Mutating a helical minibinder against an enterobacterial DUF3131 domain

This site poses the problem of covering an uneven, largely nonpolar surface. Its helices present bulky aromatic and aliphatic side chains beside glycine and alanine, with arginine and glutamine among them, so a binder has to match both the relief and the scattered polar groups. The target is a DUF3131 domain-containing protein from Enterobacteriaceae, possibly a single domain of it, and the binder is a 67-residue minibinder with three helices.

Target sequence: GARVAWQYYVNNTQPNGLANAHDGEPWLSLWSVGSYLFAVVAAEQLHIVTAAEGDERIAAALFTLGQLPLNAQGLPAAQYHADTLHILGNPDSSAIGMGRLLTALQTLLWRYPQHAAAVRDLFNQWRVGALISNSPASQAAAPLHHWALA

Starting binder sequence: DGGGDGDVIFIVILIITLRKLRKLRDKDPDAIKEVIKEARELVDKYGLDKEDFNQTIDDVIRMLKLN

Predicted structure:
């Protein structure tokens, strides 16, 4: 159950505050960091961890996310070595991983006022607004623009 | 990179979904279901990964306590 899922993160969180993507393997992905952040909030909601522990874990993760080397487009790469934070393999970002991570960060911003500034700093550092406005999605986005206004 | 450069569309759908869910403020579960249905239809239309989308939205709903 929930306590077993949380034990994975207890066993696989690096000293820098980010969690490995796979048990015992020292690498992480944007998807796995997003999953970790959701898991911290869930563990707090279920009283598996205290609010103070959850707050410390979120703060550490946000700080370390701010230290990630960025690719040539100014975005996080898809995968990093969990300990050293060196980019692993192809430096391109991952849309699926980035979508999950940004979603987790946005909900942290709304739920935890004490973390909102750190989250906004990450959004500015990664130029999330420019990513959206400069994408091919702008040309294909008429249905999305219409839906957003509805 | 599973979605190719339709990948930013995935992010855009998520962001719009979050904004719509925030506006509903947990007061209207039928409206929440309709927003999620509409978002899933767009994910399907653009050939994006529905399973990853659904997992993330489920986590958002729990995290925001939309009730």
């Amino acid at each position: 159950g929930a306590r077993v899922a949380w034990q994975y993160y207890v066993n696989n969180t690096q000293p820098n505050g980010l969690a490995n993507a796979h048990d015992g393997e020292p690498w992480l992905s944007l998807w796995s960091v997003g999953s970790y952040l959701f898991a911290v909030v869930a563990a707090e909601q279920l009283h598996i961890v205290t609010a103070a522990e959850g707050d410390e874990r979120i703060a550490a993760a946000l700080f370390t996310l701010g230290q990630l080397p960025l690719n040539a487009q100014g975005l996080p790469a898809a995968q990093y070595h969990a300990d050293t934070l060196h980019i692993l393999g192809n430096p391109d970002s991952s849309a699926i991983g980035m979508g999950r991570l940004l979603t987790a960060l946005q909900t942290l911003l709304w739920r935890y006022p004490q973390h909102a500034a750190a989250v906004r700093d990450l959004f500015n550092q990664w130029r999330v607004g420019a990513l959206i406005s400069n994408s091919p999605a702008s040309q294909a986005a008429a249905p999305l623009h219409h839906w957003a206004l509805a | 990179d599973g979605g190719g450069d339709g990948d930013v569309i995935f992010i855009v759908i998520l962001i719009i979904t979050l904004r719509k869910l925030r506006k509903l403020r947990d007061k209207d579960p039928d409206a929440i279901k309709e927003v999620i249905k509409e978002a899933r239809e767009l994910v399907d239309k653009y050939g994006l990964d529905k399973e990853d989308f659904n997992q993330t939205i489920d986590d958002v709903i729990r995290m925001l306590k939309l009730n």

All structures and changes in binding described here are computed predictions, and none has been confirmed by measurement.

At the start, binder helix 1 runs past the target's Gly99, Ile132 and Leu144, helix 2 meets the target's Leu144 and Trp147, and helix 3 crosses the target's Trp31, Phe38 and Arg100. Every mutation is in the binder, and each candidate is made from, and compared with, the best design so far.

Candidate 1. M63I, in helix 3, is predicted to bind far better. Binder Met63 lies against the target's Phe38, Val41, Thr107 and Leu108, with a backbone hydrogen bond to target Gln45. Isoleucine keeps Phe38, Val41 and the hydrogen bond but gives up Thr107 and Leu108. Since the gain comes with a shorter reach, a plausible reason is that a compact, less flexible side chain fits this nonpolar patch at lower cost. M63I is carried forward.

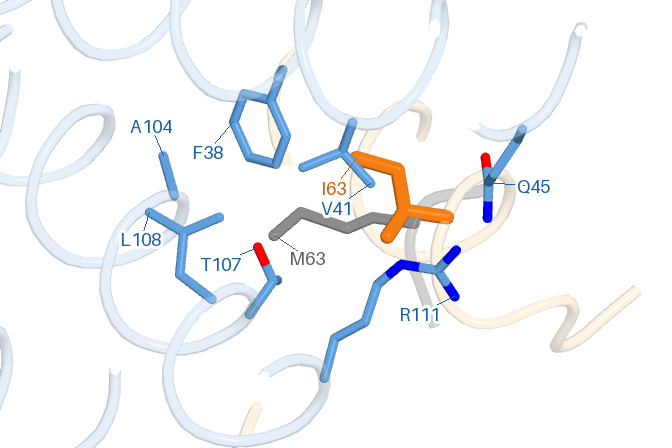
M63I near target Phe38, Val41, Gln45, Thr107 and Leu108, with the old side chain gray, the new one orange and target residues blue. Only one of the repeated predictions is pictured each time, with dashes for its possible hydrogen bonds; the discussion ignores those that don't recur across predictions.

Candidate 2. With R22D in helix 1 and E38W in helix 2, predicted binding is essentially unchanged. Binder Arg22 rests on target Trp110, and aspartate keeps that contact while adding a hydrogen bond. Binder Glu38 touches and hydrogen-bonds to target Trp147, whereas the new tryptophan finds no lasting partner. Contacts also shift along helix 1. Gains and losses may cancel, but the two effects cannot be separated, and neither mutation is kept.

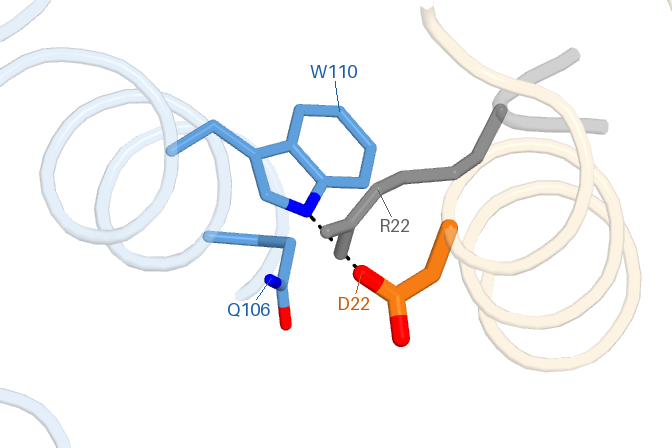
R22D with target Gln106 and Trp110.

Candidate 3. D5I in helix 1 and D59L in helix 3 together rank far lower. Beforehand, binder Asp5 touches target Pro136, while binder Asp59 lies against target Phe38 and forms a salt bridge with target Arg100. The mutant cannot be placed reliably on the target, so its contacts are unknown. Leucine cannot pair with the arginine's charge, which makes D59L a reasonable suspect, although D5I may contribute. Both are discarded.

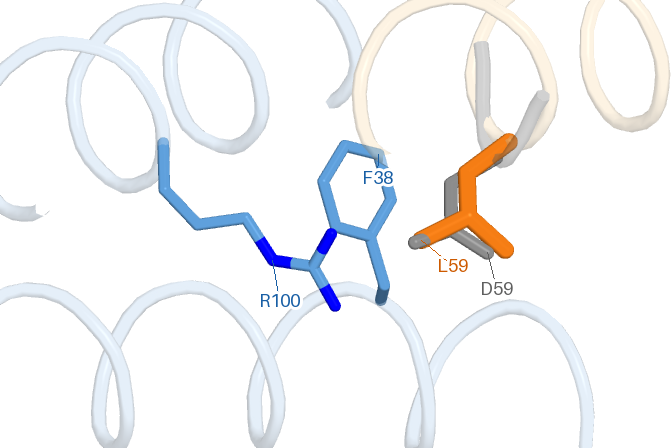
D59L with target Phe38 and Arg100.

Candidate 4. V8I and I15L, both in helix 1, improve predicted binding. Binder position 8 trades contact with the target's polar Ser135 for the target's Leu131, a more natural partner for an aliphatic side chain. Position 15 touches target Ile132 before and after. A closer nonpolar fit may explain the gain, but credit belongs to the pair, and both mutations are carried forward.

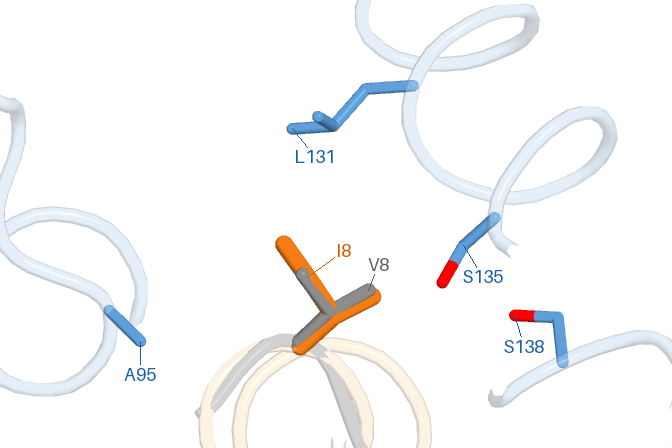
V8I with target Ala95, Leu131, Ser135 and Ser138.

Candidate 5. Y46V, in helix 2, is predicted to bind worse. Binder Tyr46 only grazes the target's Ala141, Pro143 and Leu144, and valine makes no consistent contact. The binder's loop residue Asp49 also loses target Ile96. The large ring may shelter the edge of the interface or support the neighboring loop, which a short side chain would do less well. Tyr46 stays.

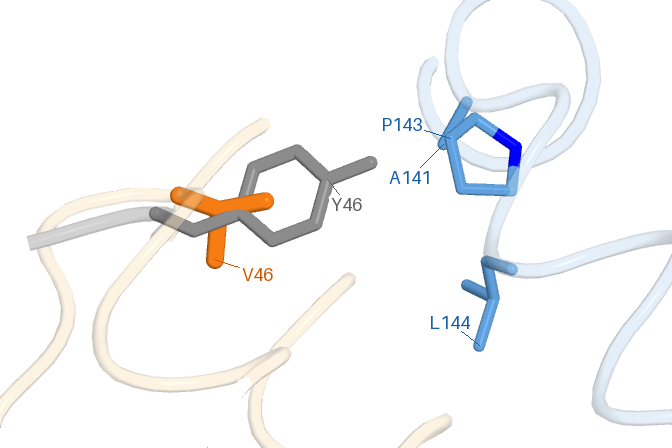
Y46V with target Ala141, Pro143 and Leu144.

Candidate 6. V60L, in helix 3, is inferior by the score. Binder Val60 sits against the target's Phe38 and Thr107, and leucine leaves both for the target's Thr103 and Trp110. Helix 1 contacts rearrange, with binder Leu18 losing Trp110, and binder Asp49 loses target Ile96. The longer side chain apparently overshoots the space valine fills and disturbs its neighbors. Val60 is retained.

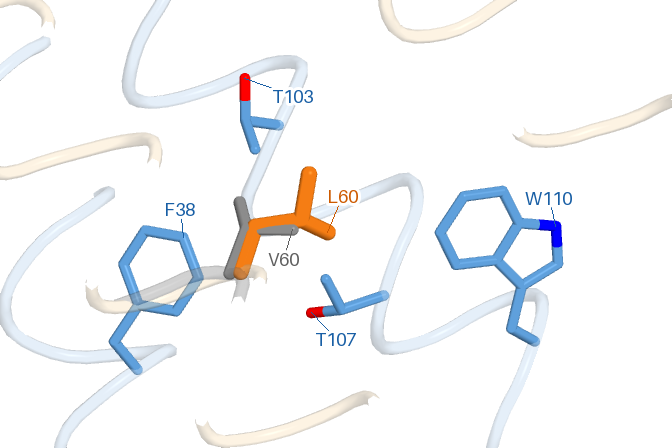
V60L with target Phe38, Thr103, Thr107 and Trp110.

Candidate 7. L64Y, near the end of helix 3, ranks about level with the best design so far. Binder Leu64 touches target Trp110, while tyrosine holds no steady contact, despite the possibility of ring stacking. This suggests that the leucine contact is peripheral and contributes little. The mutation is not adopted.

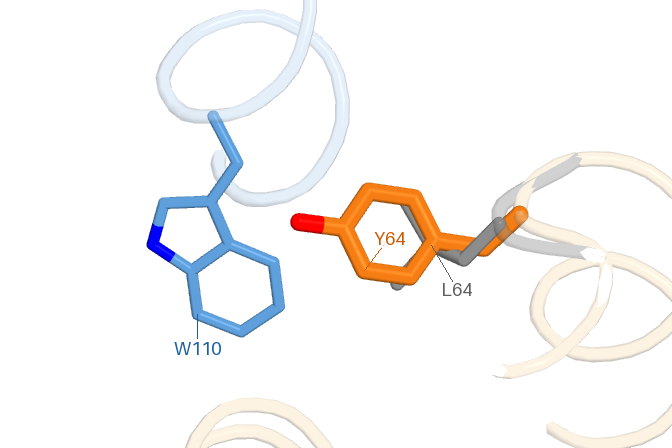
L64Y with target Trp110.

Candidate 8. A39L, in helix 2, is predicted to bind far worse. Binder Ala39 lies directly against target Trp147, and with leucine there is no dependable model of the complex. The likely cause is crowding: a methyl group lets the indole ring approach the helix closely, whereas leucine could obstruct it or disturb the binder's own fold. Ala39 stays.

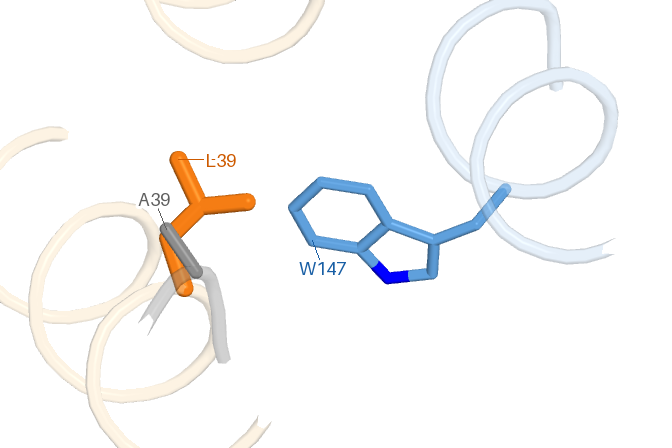
A39L with target Trp147.

Candidate 9. D52S, in helix 3, ranks higher. Binder Asp52 touches the target's Trp31 and Ile96. Serine keeps only Trp31, and binder Thr56, a turn along the helix, gains side-chain contact with target Arg100. A carboxylate is costly to strip of water beside nonpolar groups, so a small neutral residue may relieve that penalty and let the helix settle. D52S joins the best design so far.

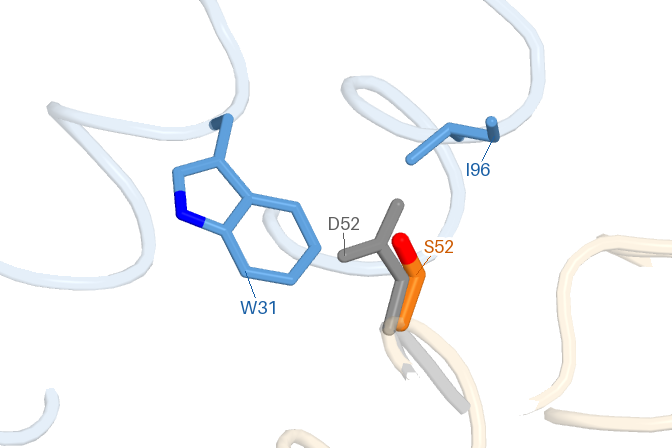
D52S with target Trp31 and Ile96.

Candidate 10. I9F, in helix 1, leaves predicted binding much the same. Binder Ile9 touches target Ala137, and phenylalanine reaches target Leu144 as well. Binder Ile8 and Phe10 pick up the target's Ser135 and Gly99, respectively. The added contacts bring no clear benefit, perhaps because other binder side chains already cover Leu144. The mutation is set aside.

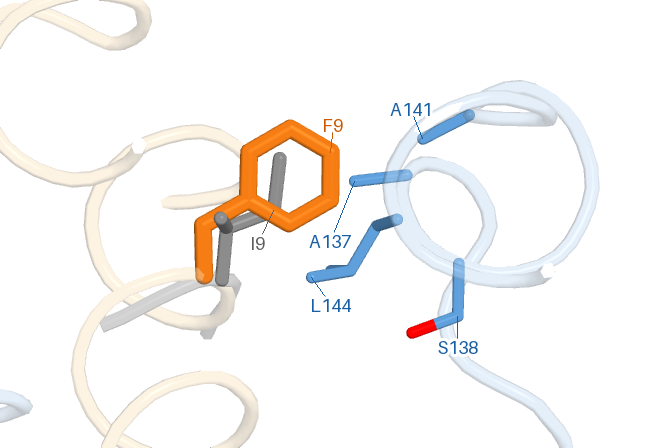
I9F with target Ala137, Ser138, Ala141 and Leu144.

Candidate 11. K45E, in helix 2, is neither superior nor inferior by the score. Binder Lys45 just brushes target Pro143, and glutamate lies more firmly against it. Binder Tyr46 gains a hydrogen bond to the backbone of target Leu144, and binder Leu15 reaches target Leu102. Proline offers no charge to pair with, which may be why reversing the charge matters so little. Lys45 remains.

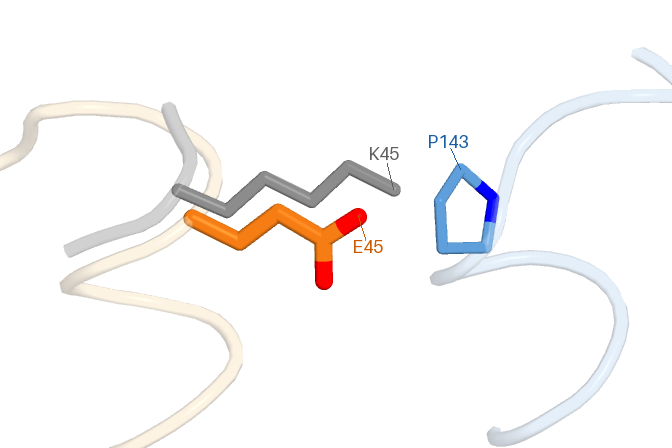
K45E with target Pro143.

Candidate 12. For L42M, in helix 2, predicted binding is about unchanged. Either side chain lies against the target's Leu144 and Trp147. Binder Phe10 gains target Gly99, and binder Tyr46 again hydrogen-bonds to the Leu144 backbone. Two nonpolar residues of similar volume seem to do the same job here, and Leu42 is kept.

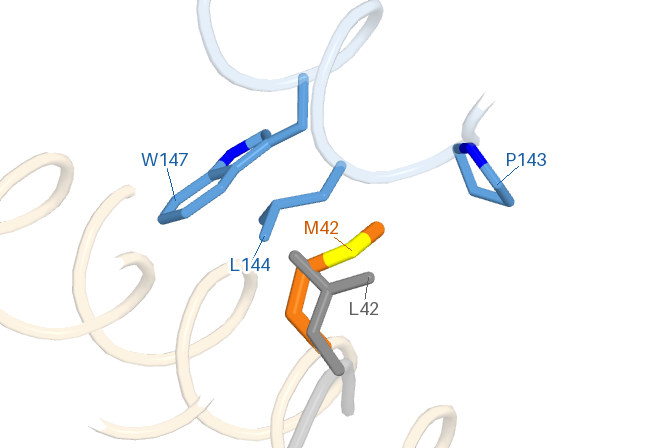
L42M with target Pro143, Leu144 and Trp147.

Candidate 13. I9H, in helix 1, ranks about the same. Histidine keeps the isoleucine's contact with target Ala137. Binder Phe10 and Leu15 gain the target's Gly99 and Leu102, respectively, while binder Asp7 loses target Ala95. With aliphatic, aromatic and polar residues all faring alike, position 9 appears to be a tolerant edge position. Ile9 stays.

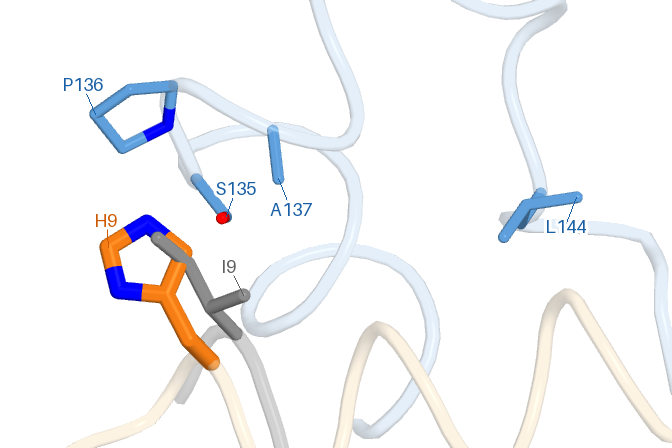
I9H with target Ser135, Pro136, Ala137 and Leu144.

Candidate 14. L14N in helix 1 and I61L in helix 3 greatly reduce predicted binding. Binder position 14 covers target Gly99 before and after, and position 61 has no stable target contact either way. Helix 1 gains some contacts, but binder Thr56 stops lying against target Arg100 and binder Val60 loses target Thr107. Burying a polar amide over glycine may be costly, though I61L could also alter the binder's internal packing. Neither is kept.

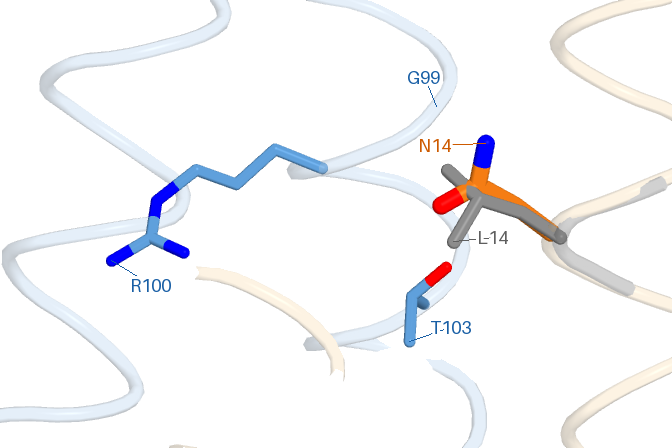
L14N with target Gly99, Arg100 and Thr103.

Candidate 15. The helix 1 pair L14K and R22Y is predicted to bind far worse. Like leucine, binder Lys14 touches target Gly99, and it adds hydrogen bonds to the backbone of the target's Ala95 and Ile96. Binder Tyr22 keeps the arginine's contact with target Trp110, while binder Val60 again loses target Thr107. The new hydrogen bonds may not repay the burial of a charge. Both candidates with a polar residue at position 14 fare badly, which points to that position without isolating it. The pair is discarded.

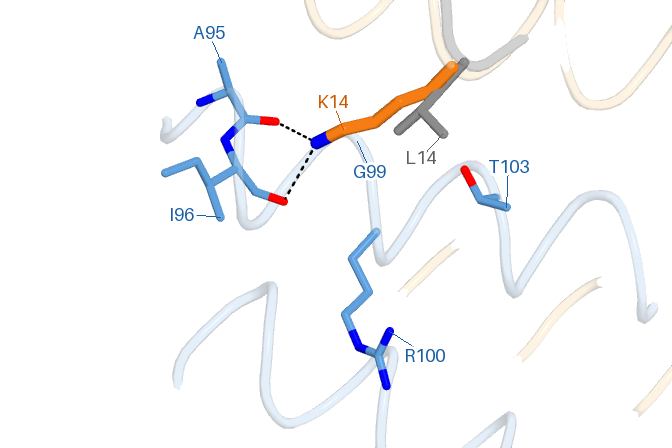
L14K with target Ala95, Ile96, Gly99, Arg100 and Thr103.

Candidate 16. L15V, in helix 1, makes no clear difference to predicted binding. Valine touches target Ile132 just as leucine does, so this position seems to accept aliphatic side chains of different lengths. That hints that V8I matters more in candidate 4, although it is never tested alone. Leu15 is retained.

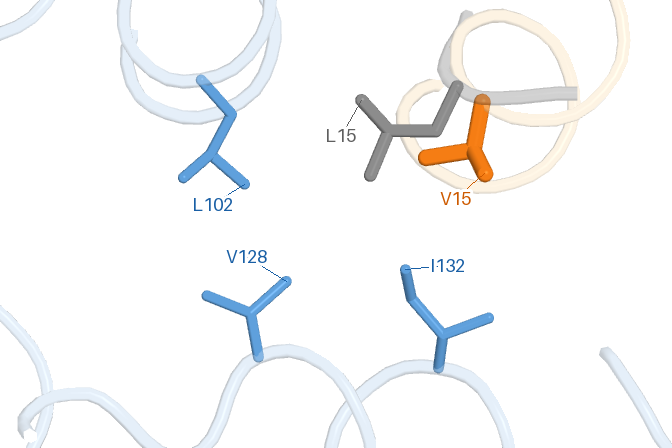
L15V with target Leu102, Val128 and Ile132.

Candidate 17. R62F, in helix 3, ranks on a par with the best design so far. Binder Arg62 skims target Gln45, whereas phenylalanine lies against the target's Ala42 and Leu46. Binder Leu64 gains target Thr107, but binder Ile63 loses its backbone hydrogen bond to Gln45. The new nonpolar contact may simply offset that loss, and the mutation is not adopted.

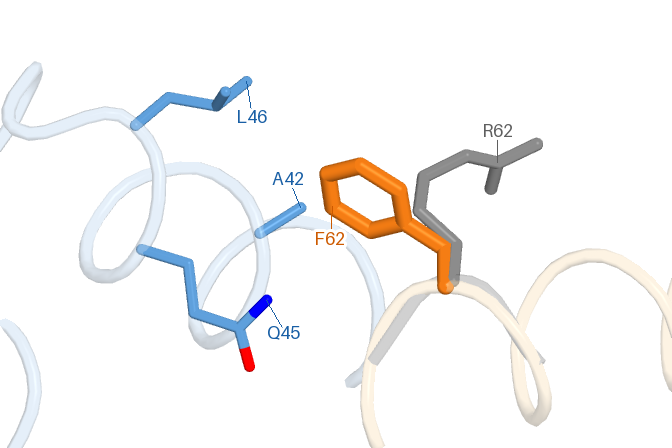
R62F with target Ala42, Gln45 and Leu46.

The best design overall is candidate 9, which carries V8I, I15L, D52S and M63I. It is predicted to bind far better than the starting design, and its interface is modelled with confidence.

Final binder sequence: DGGGDGDIIFIVILLITLRKLRKLRDKDPDAIKEVIKEARELVDKYGLDKESFNQTIDDVIRILKLN

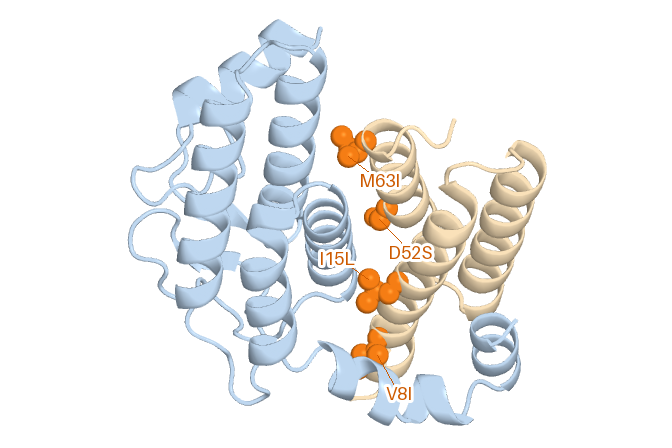
The final complex, with the target pale blue, the binder pale orange and the side chains that differ from the start as orange spheres.

For this target, the predictions favor closely fitted nonpolar side chains around a few polar anchors. On binder helix 3, they favor isoleucine at 63 against target Phe38 and Val41, valine at 60 against target Phe38 and Thr107, and a small neutral serine at 52 beside target Trp31. Binder Thr56 and Asp59 engage target Arg100, and that salt bridge looks worth preserving, although its loss is tested only alongside another mutation.

On binder helix 1, the favored pattern is aliphatic: isoleucine at 8 together with leucine or valine at 15, which faces target Ile132, and probably leucine at 14 over target Gly99. On helix 2, the predictions favor a small alanine at 39 against target Trp147, leucine or methionine at 42 against target Leu144 and Trp147, and tyrosine over valine at 46. Binder positions 9, 45, 62 and 64 tolerate the substitutions tried.

The predictions argue against added bulk at binder positions 39 and 60, a short side chain at 46 and, less certainly, polar or charged residues at 14. Extra contacts alone are a poor guide here: several candidates gain them without ranking higher, while M63I and D52S improve predicted binding with side chains that reach less of the target.